Scientist: An arginine on the target's helix faces both a glutamate and a lysine of our nanobody. The target is a DUF2197 domain-containing protein from Rhodococcus hoagii.

Its sequence is: MRKFLPYFSTRRGAARVYHNFLDCPAGMRIARADREPGVGPDGLAYPQCEQCAAWDDKIAQSRSALHRWLESE

The starting nanobody is: EVQLVESGGGLVQPGGSLRLSCAASRFSLSTSLMYWVRQAPGKGLEWVSEIHPFTGTTKYPDSVKGRFTISRDNAKNTLYLQMNSLRPEDTAVYYCAAGVLEPDASGDATLKFYRGQGTLVTVSS

Colleague: That helix meets the nanobody's framework and CDR loops, while the target's N-terminal segment meets the loops. All structures and outcomes here come from comparing computed predictions, not from measurements. Numbering runs sequentially along each chain, without an antibody scheme.

Scientist: What does S32H do in the binder's CDR1?

Colleague: Predicted binding is essentially unchanged. Serine has no steady target contact, and histidine only grazes the target's M1 and R2.

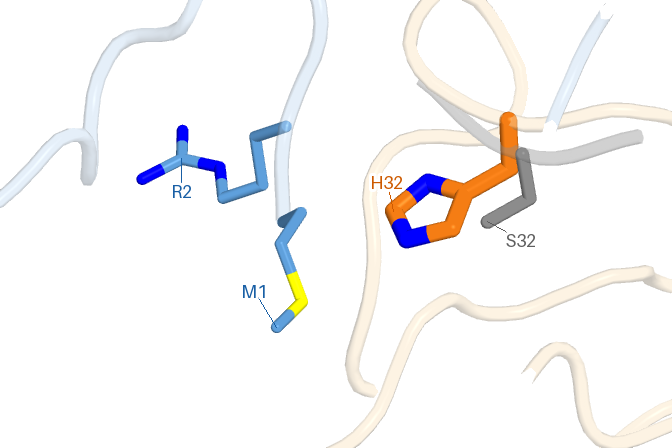
S32H near target M1 and R2, with the old side chain gray, the new one orange and target residues blue. Each close-up shows one of several predicted models, with close polar atoms joined by dashes; the text follows the consensus of the predictions, so the two can differ.

Scientist: And Y114F, in CDR3?

Colleague: It leaves predicted binding about the same. With or without its hydroxyl, the ring hardly reaches target W69.

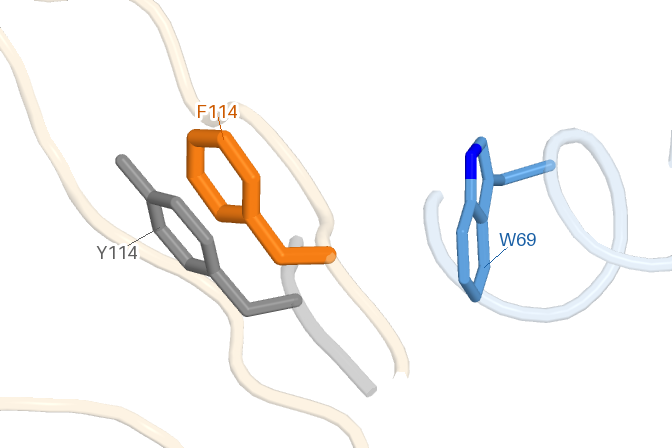
Y114F beside target W69.

Scientist: What about L33M in CDR1?

Colleague: Again, predicted binding holds level. Leucine rests against target S62, and the longer methionine also reaches I59, without evident benefit.

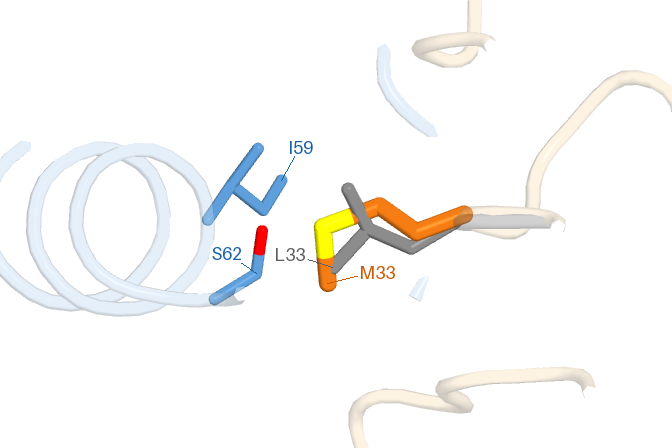
L33M with target I59 and S62.

Scientist: How does T31E fare in that loop?

Colleague: Predicted binding is unchanged. Glutamate keeps threonine's packing against target R2 and adds a salt bridge, perhaps offset by the cost of stripping water from the charges.

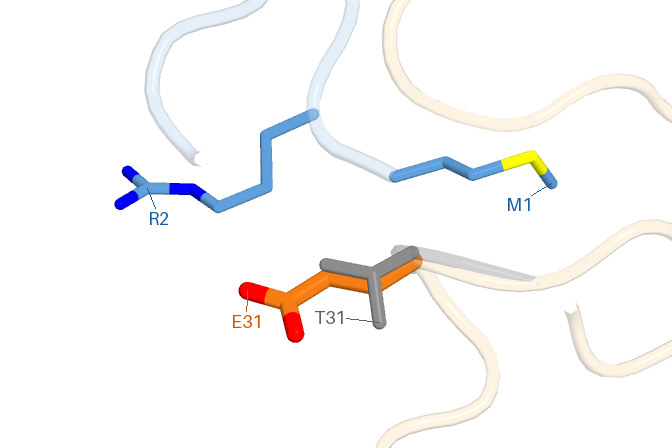
T31E near target M1 and R2, with the old binder laid onto the new pose.

Scientist: And the neutral T31Q?

Colleague: No real change in predicted binding. Glutamine lies against target R2 and hydrogen-bonds to it, so neither added polar link pays. The starting design remains the current lead.

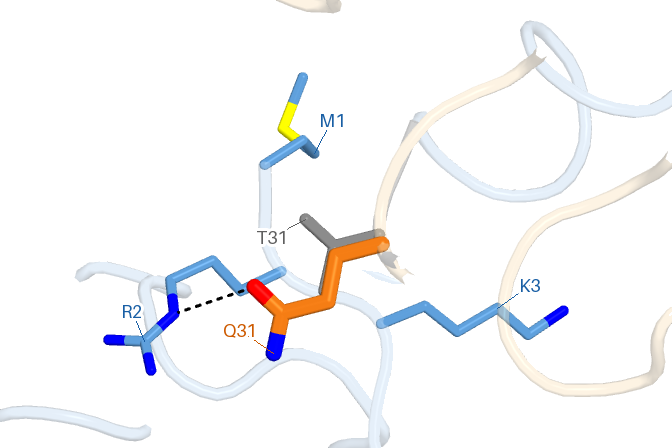
T31Q with target M1, R2 and K3.

Scientist: What happens with F113Y in CDR3?

Colleague: Predicted binding is reduced. Phenylalanine sits on a nonpolar patch formed by target A65, L66 and W69, whereas the tyrosine candidate cannot be placed reliably. The patch may offer a buried hydroxyl no partner.

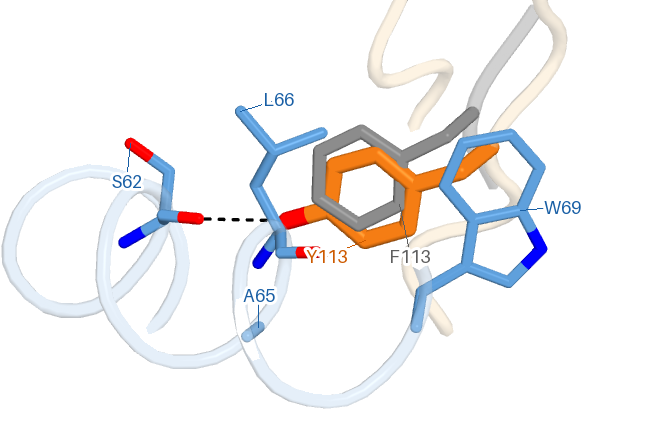
F113Y among target S62, A65, L66 and W69.

Scientist: What about F54M in CDR2?

Colleague: This improves predicted binding and becomes the current lead. Phenylalanine contacts target K3 and L5; methionine adds F4, and binder P53 now meets target K3. A flexible chain may follow this loop better than a rigid ring.

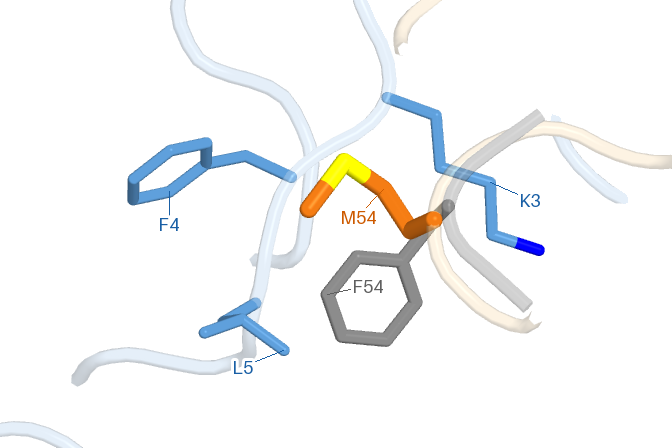
F54M with target K3, F4 and L5.

Scientist: And G107L in CDR3?

Colleague: Predicted binding is reduced. Glycine has no steady partner, and leucine only brushes target Q51. Binder D108 gains a salt bridge to target K58, so the contacts don't explain the loss. The loop may need glycine's backbone freedom.

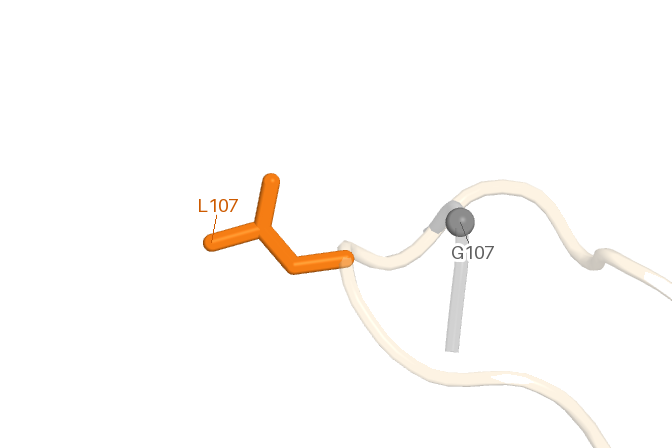
G107L, with no target residue close enough to draw.

Scientist: How about L111P, also in CDR3?

Colleague: It sharply reduces predicted binding. Leucine lies against target S62, while proline yields no dependable pose. Its shorter reach and restricted backbone could both disturb the fit.

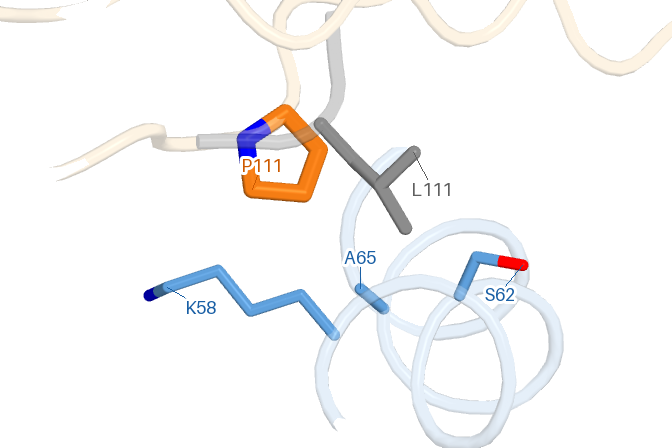
L111P near target K58, S62 and A65.

Scientist: What does E50M do in CDR2?

Colleague: Predicted binding is greatly reduced. Glutamate forms a salt bridge with target R63, and with methionine the binder's placement becomes uncertain. Losing the countercharge is the likely cause.

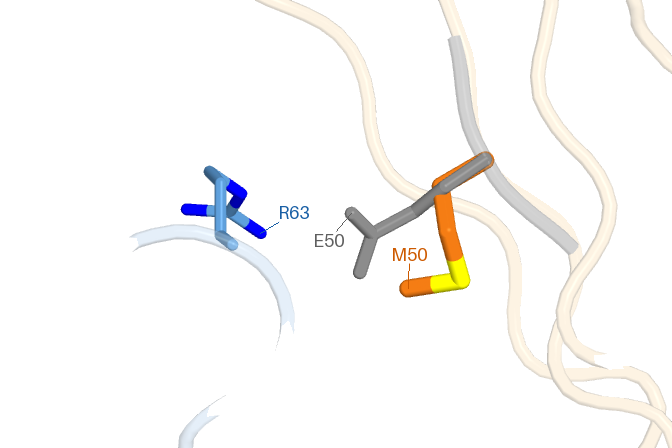
E50M near target R63, with the variant laid onto the earlier design's pose.

Scientist: Back in CDR1, what about L33V?

Colleague: Predicted binding is improved, making F54M+L33V the current lead. Leucine by now presses on target I59 and S62, which valine only skims, and binder A97 loses contact with target W69. Those losses don't explain the gain, though a smaller side chain might ease crowding against the helix.

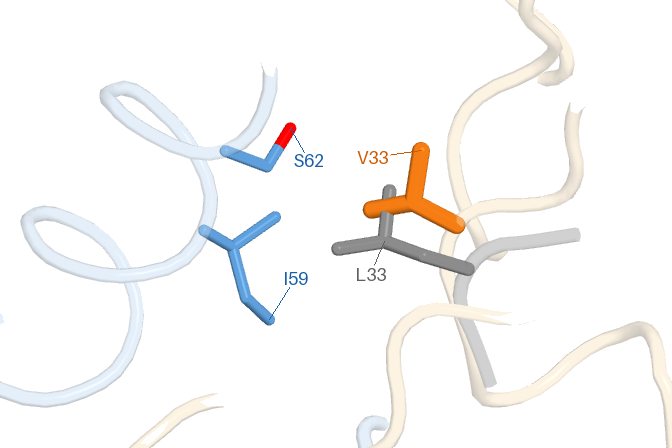
L33V with target I59 and S62.

Scientist: And K59Q in CDR2?

Colleague: Predicted binding stays about level. Glutamine removes a positive charge near target R63 but scarcely touches it, and binder A109 loses its backbone hydrogen bond to target K58.

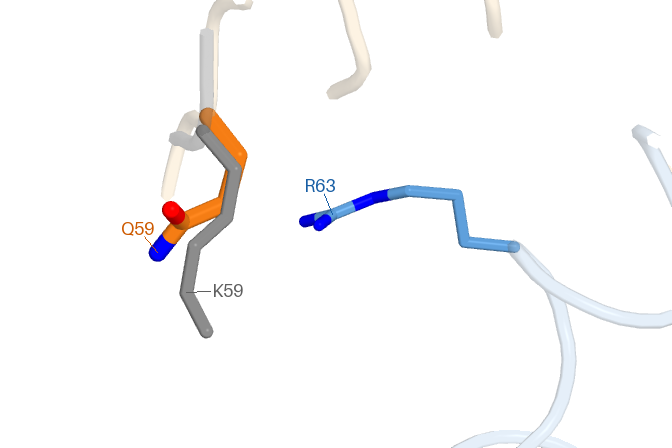
K59Q beside target R63.

Scientist: What comes of Y35F in CDR1?

Colleague: It leaves predicted binding unchanged. Tyrosine's hydrogen bond to target S62 goes, but phenylalanine packs there and keeps the contact with L66. Binder V33 gains contact with S62, while binder A109 again loses its bond to target K58. The hydroxyl looks dispensable.

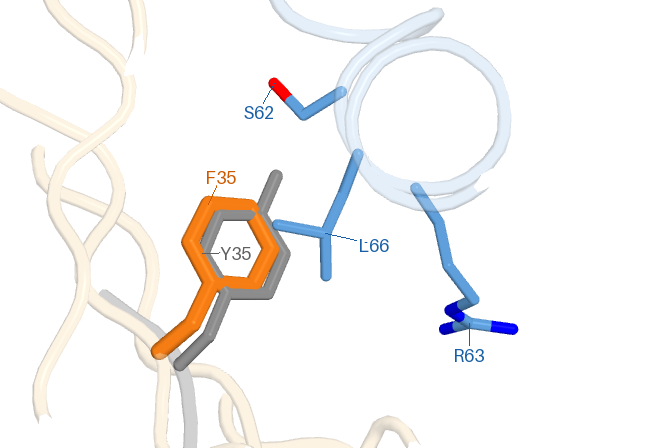
Y35F with target S62, R63 and L66.

Scientist: What does S32H do on the current lead?

Colleague: Here predicted binding is improved, and the mutation is kept. Where serine has no steady contact, histidine now rests against target R2. Binder L111 also gains target A65, although binder M54 loses target K3 and binder A109 loses target M1 and K58. Since S32H is neutral on the starting design, the two intervening mutations may position it differently.

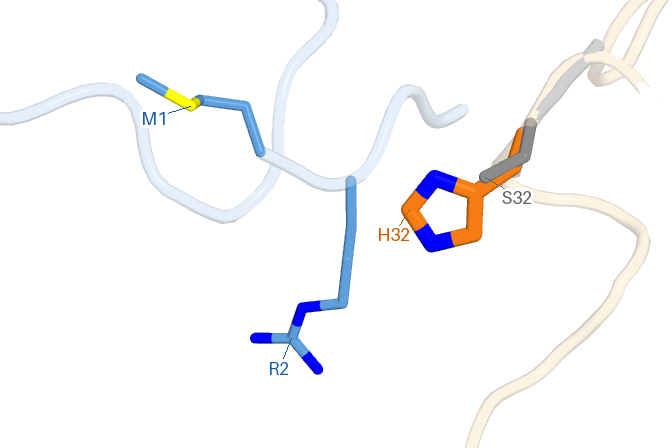
S32H with target M1 and R2.

Scientist: How does E102N fare in CDR3?

Colleague: Predicted binding is reduced. Either side chain only grazes target M1, but binder H32 and L111 lose their contacts with target R2 and A65, respectively. That suggests an indirect effect through loop shape.

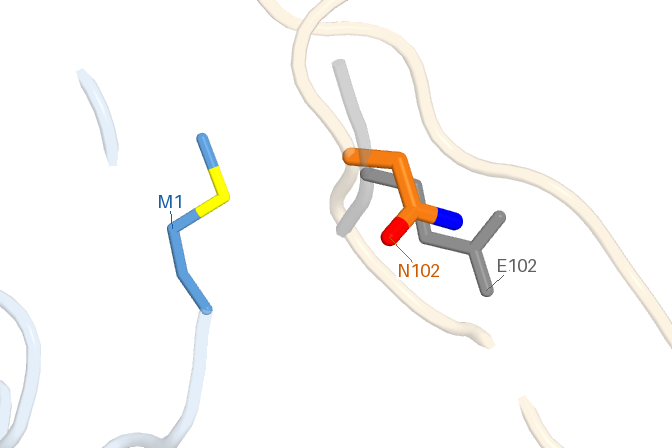
E102N beside target M1.

Scientist: And E50W in CDR2?

Colleague: The reduction in predicted binding is large. Tryptophan cannot replace the salt bridge to target R63, and no reliable pose emerges. Together with methionine's result, this points to a need for the acidic group.

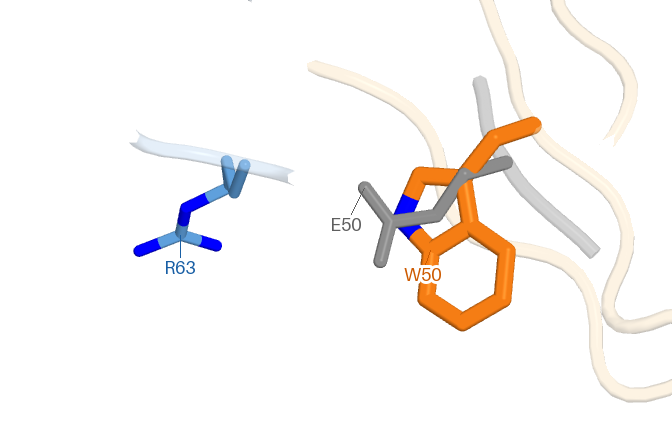
E50W beside target R63.

Scientist: What about K59V nearby?

Colleague: Predicted binding is effectively unchanged. Valine hardly reaches target R63, while binder Y35 gains a hydrogen bond to that arginine's backbone. As with glutamine, removing lysine's charge brings no benefit, so the repulsion is probably mild.

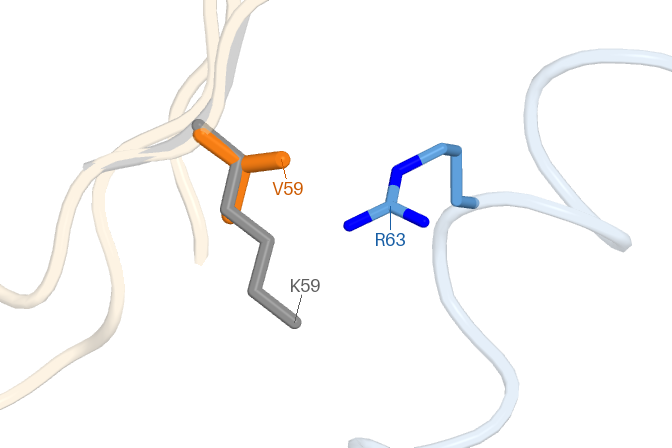
K59V near target R63.

Scientist: What happens with Y35L in CDR1?

Colleague: It greatly reduces predicted binding. Leucine loses the hydrogen bond to target S62, keeps L66 and adds H67. Binder V33 and E50 now pack against target R63, and binder W47 against H67, while binder T31 and H32 lose contacts with the target's N-terminal segment. Since phenylalanine is tolerated, losing the ring probably shifts the whole fit.

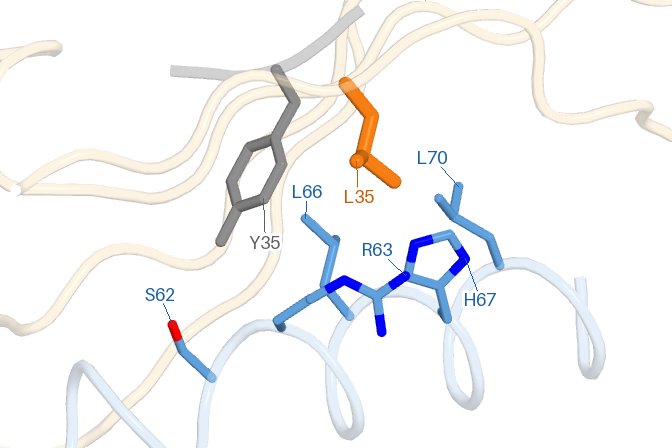
Y35L among target S62, R63, L66, H67 and L70.

Scientist: And L101V in CDR3?

Colleague: Predicted binding is strongly reduced. Both residues touch target M1, W55 and K58 and share a backbone hydrogen bond with M1, and binder M54 even regains target K3. The contacts don't account for the drop; valine may simply fill the space less well.

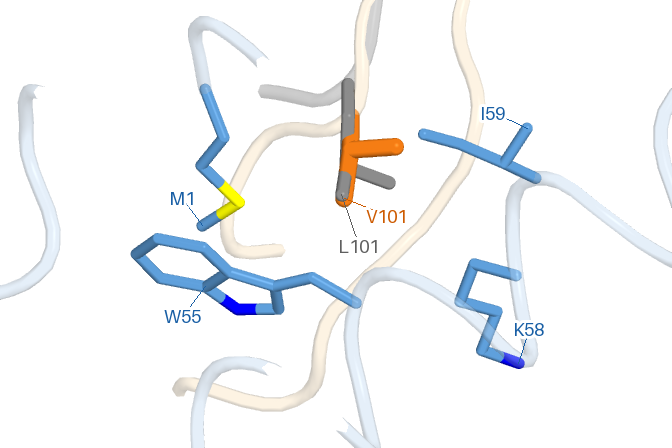
L101V with target M1, W55, K58 and I59.

Scientist: Which candidate comes out best overall?

Colleague: The one carrying S32H+L33V+F54M. Its predicted binding is greatly improved over the start, and its interface is modelled with moderate confidence.

Its sequence is: EVQLVESGGGLVQPGGSLRLSCAASRFSLSTHVMYWVRQAPGKGLEWVSEIHPMTGTTKYPDSVKGRFTISRDNAKNTLYLQMNSLRPEDTAVYYCAAGVLEPDASGDATLKFYRGQGTLVTVSS

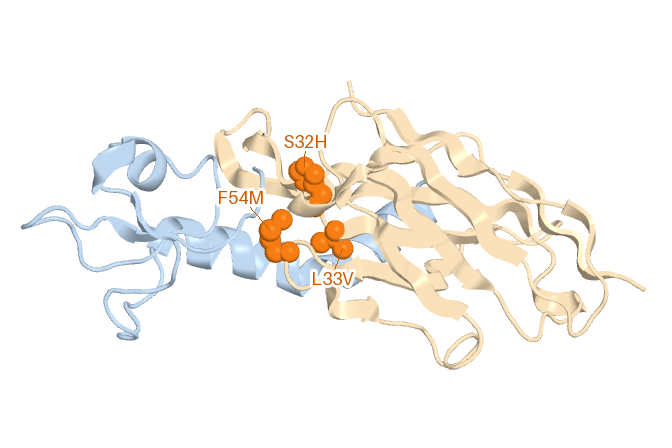
The final complex, with the target pale blue, the binder pale orange and the S32H+L33V+F54M side chains as orange spheres.

Scientist: So what does this target want from a binder?

Colleague: Along the helix, the predictions favor an acidic binder E50 opposite target R63, an aromatic ring at binder position 35 against target S62 and L66, and binder F113 on the nonpolar patch of target A65, L66 and W69. They also favor leucine at binder position 101, among target M1, W55 and K58, and at 111, against target S62 and A65. A compact valine suits binder position 33.

At the target's N-terminal segment, they favor a flexible methionine at binder position 54 against target F4 and L5 and, with V33 and M54 in place, binder H32 against target R2. Extra polar bonds from binder position 31 and charge removal at 59 bring no predicted gain.

The binder changes they argue against are hydrophobic replacements for E50, losing the ring at 35, a hydroxyl at 113, a shorter side chain at 101 and proline at 111. They also favor leaving E102 and G107 alone, however little those residues touch the target.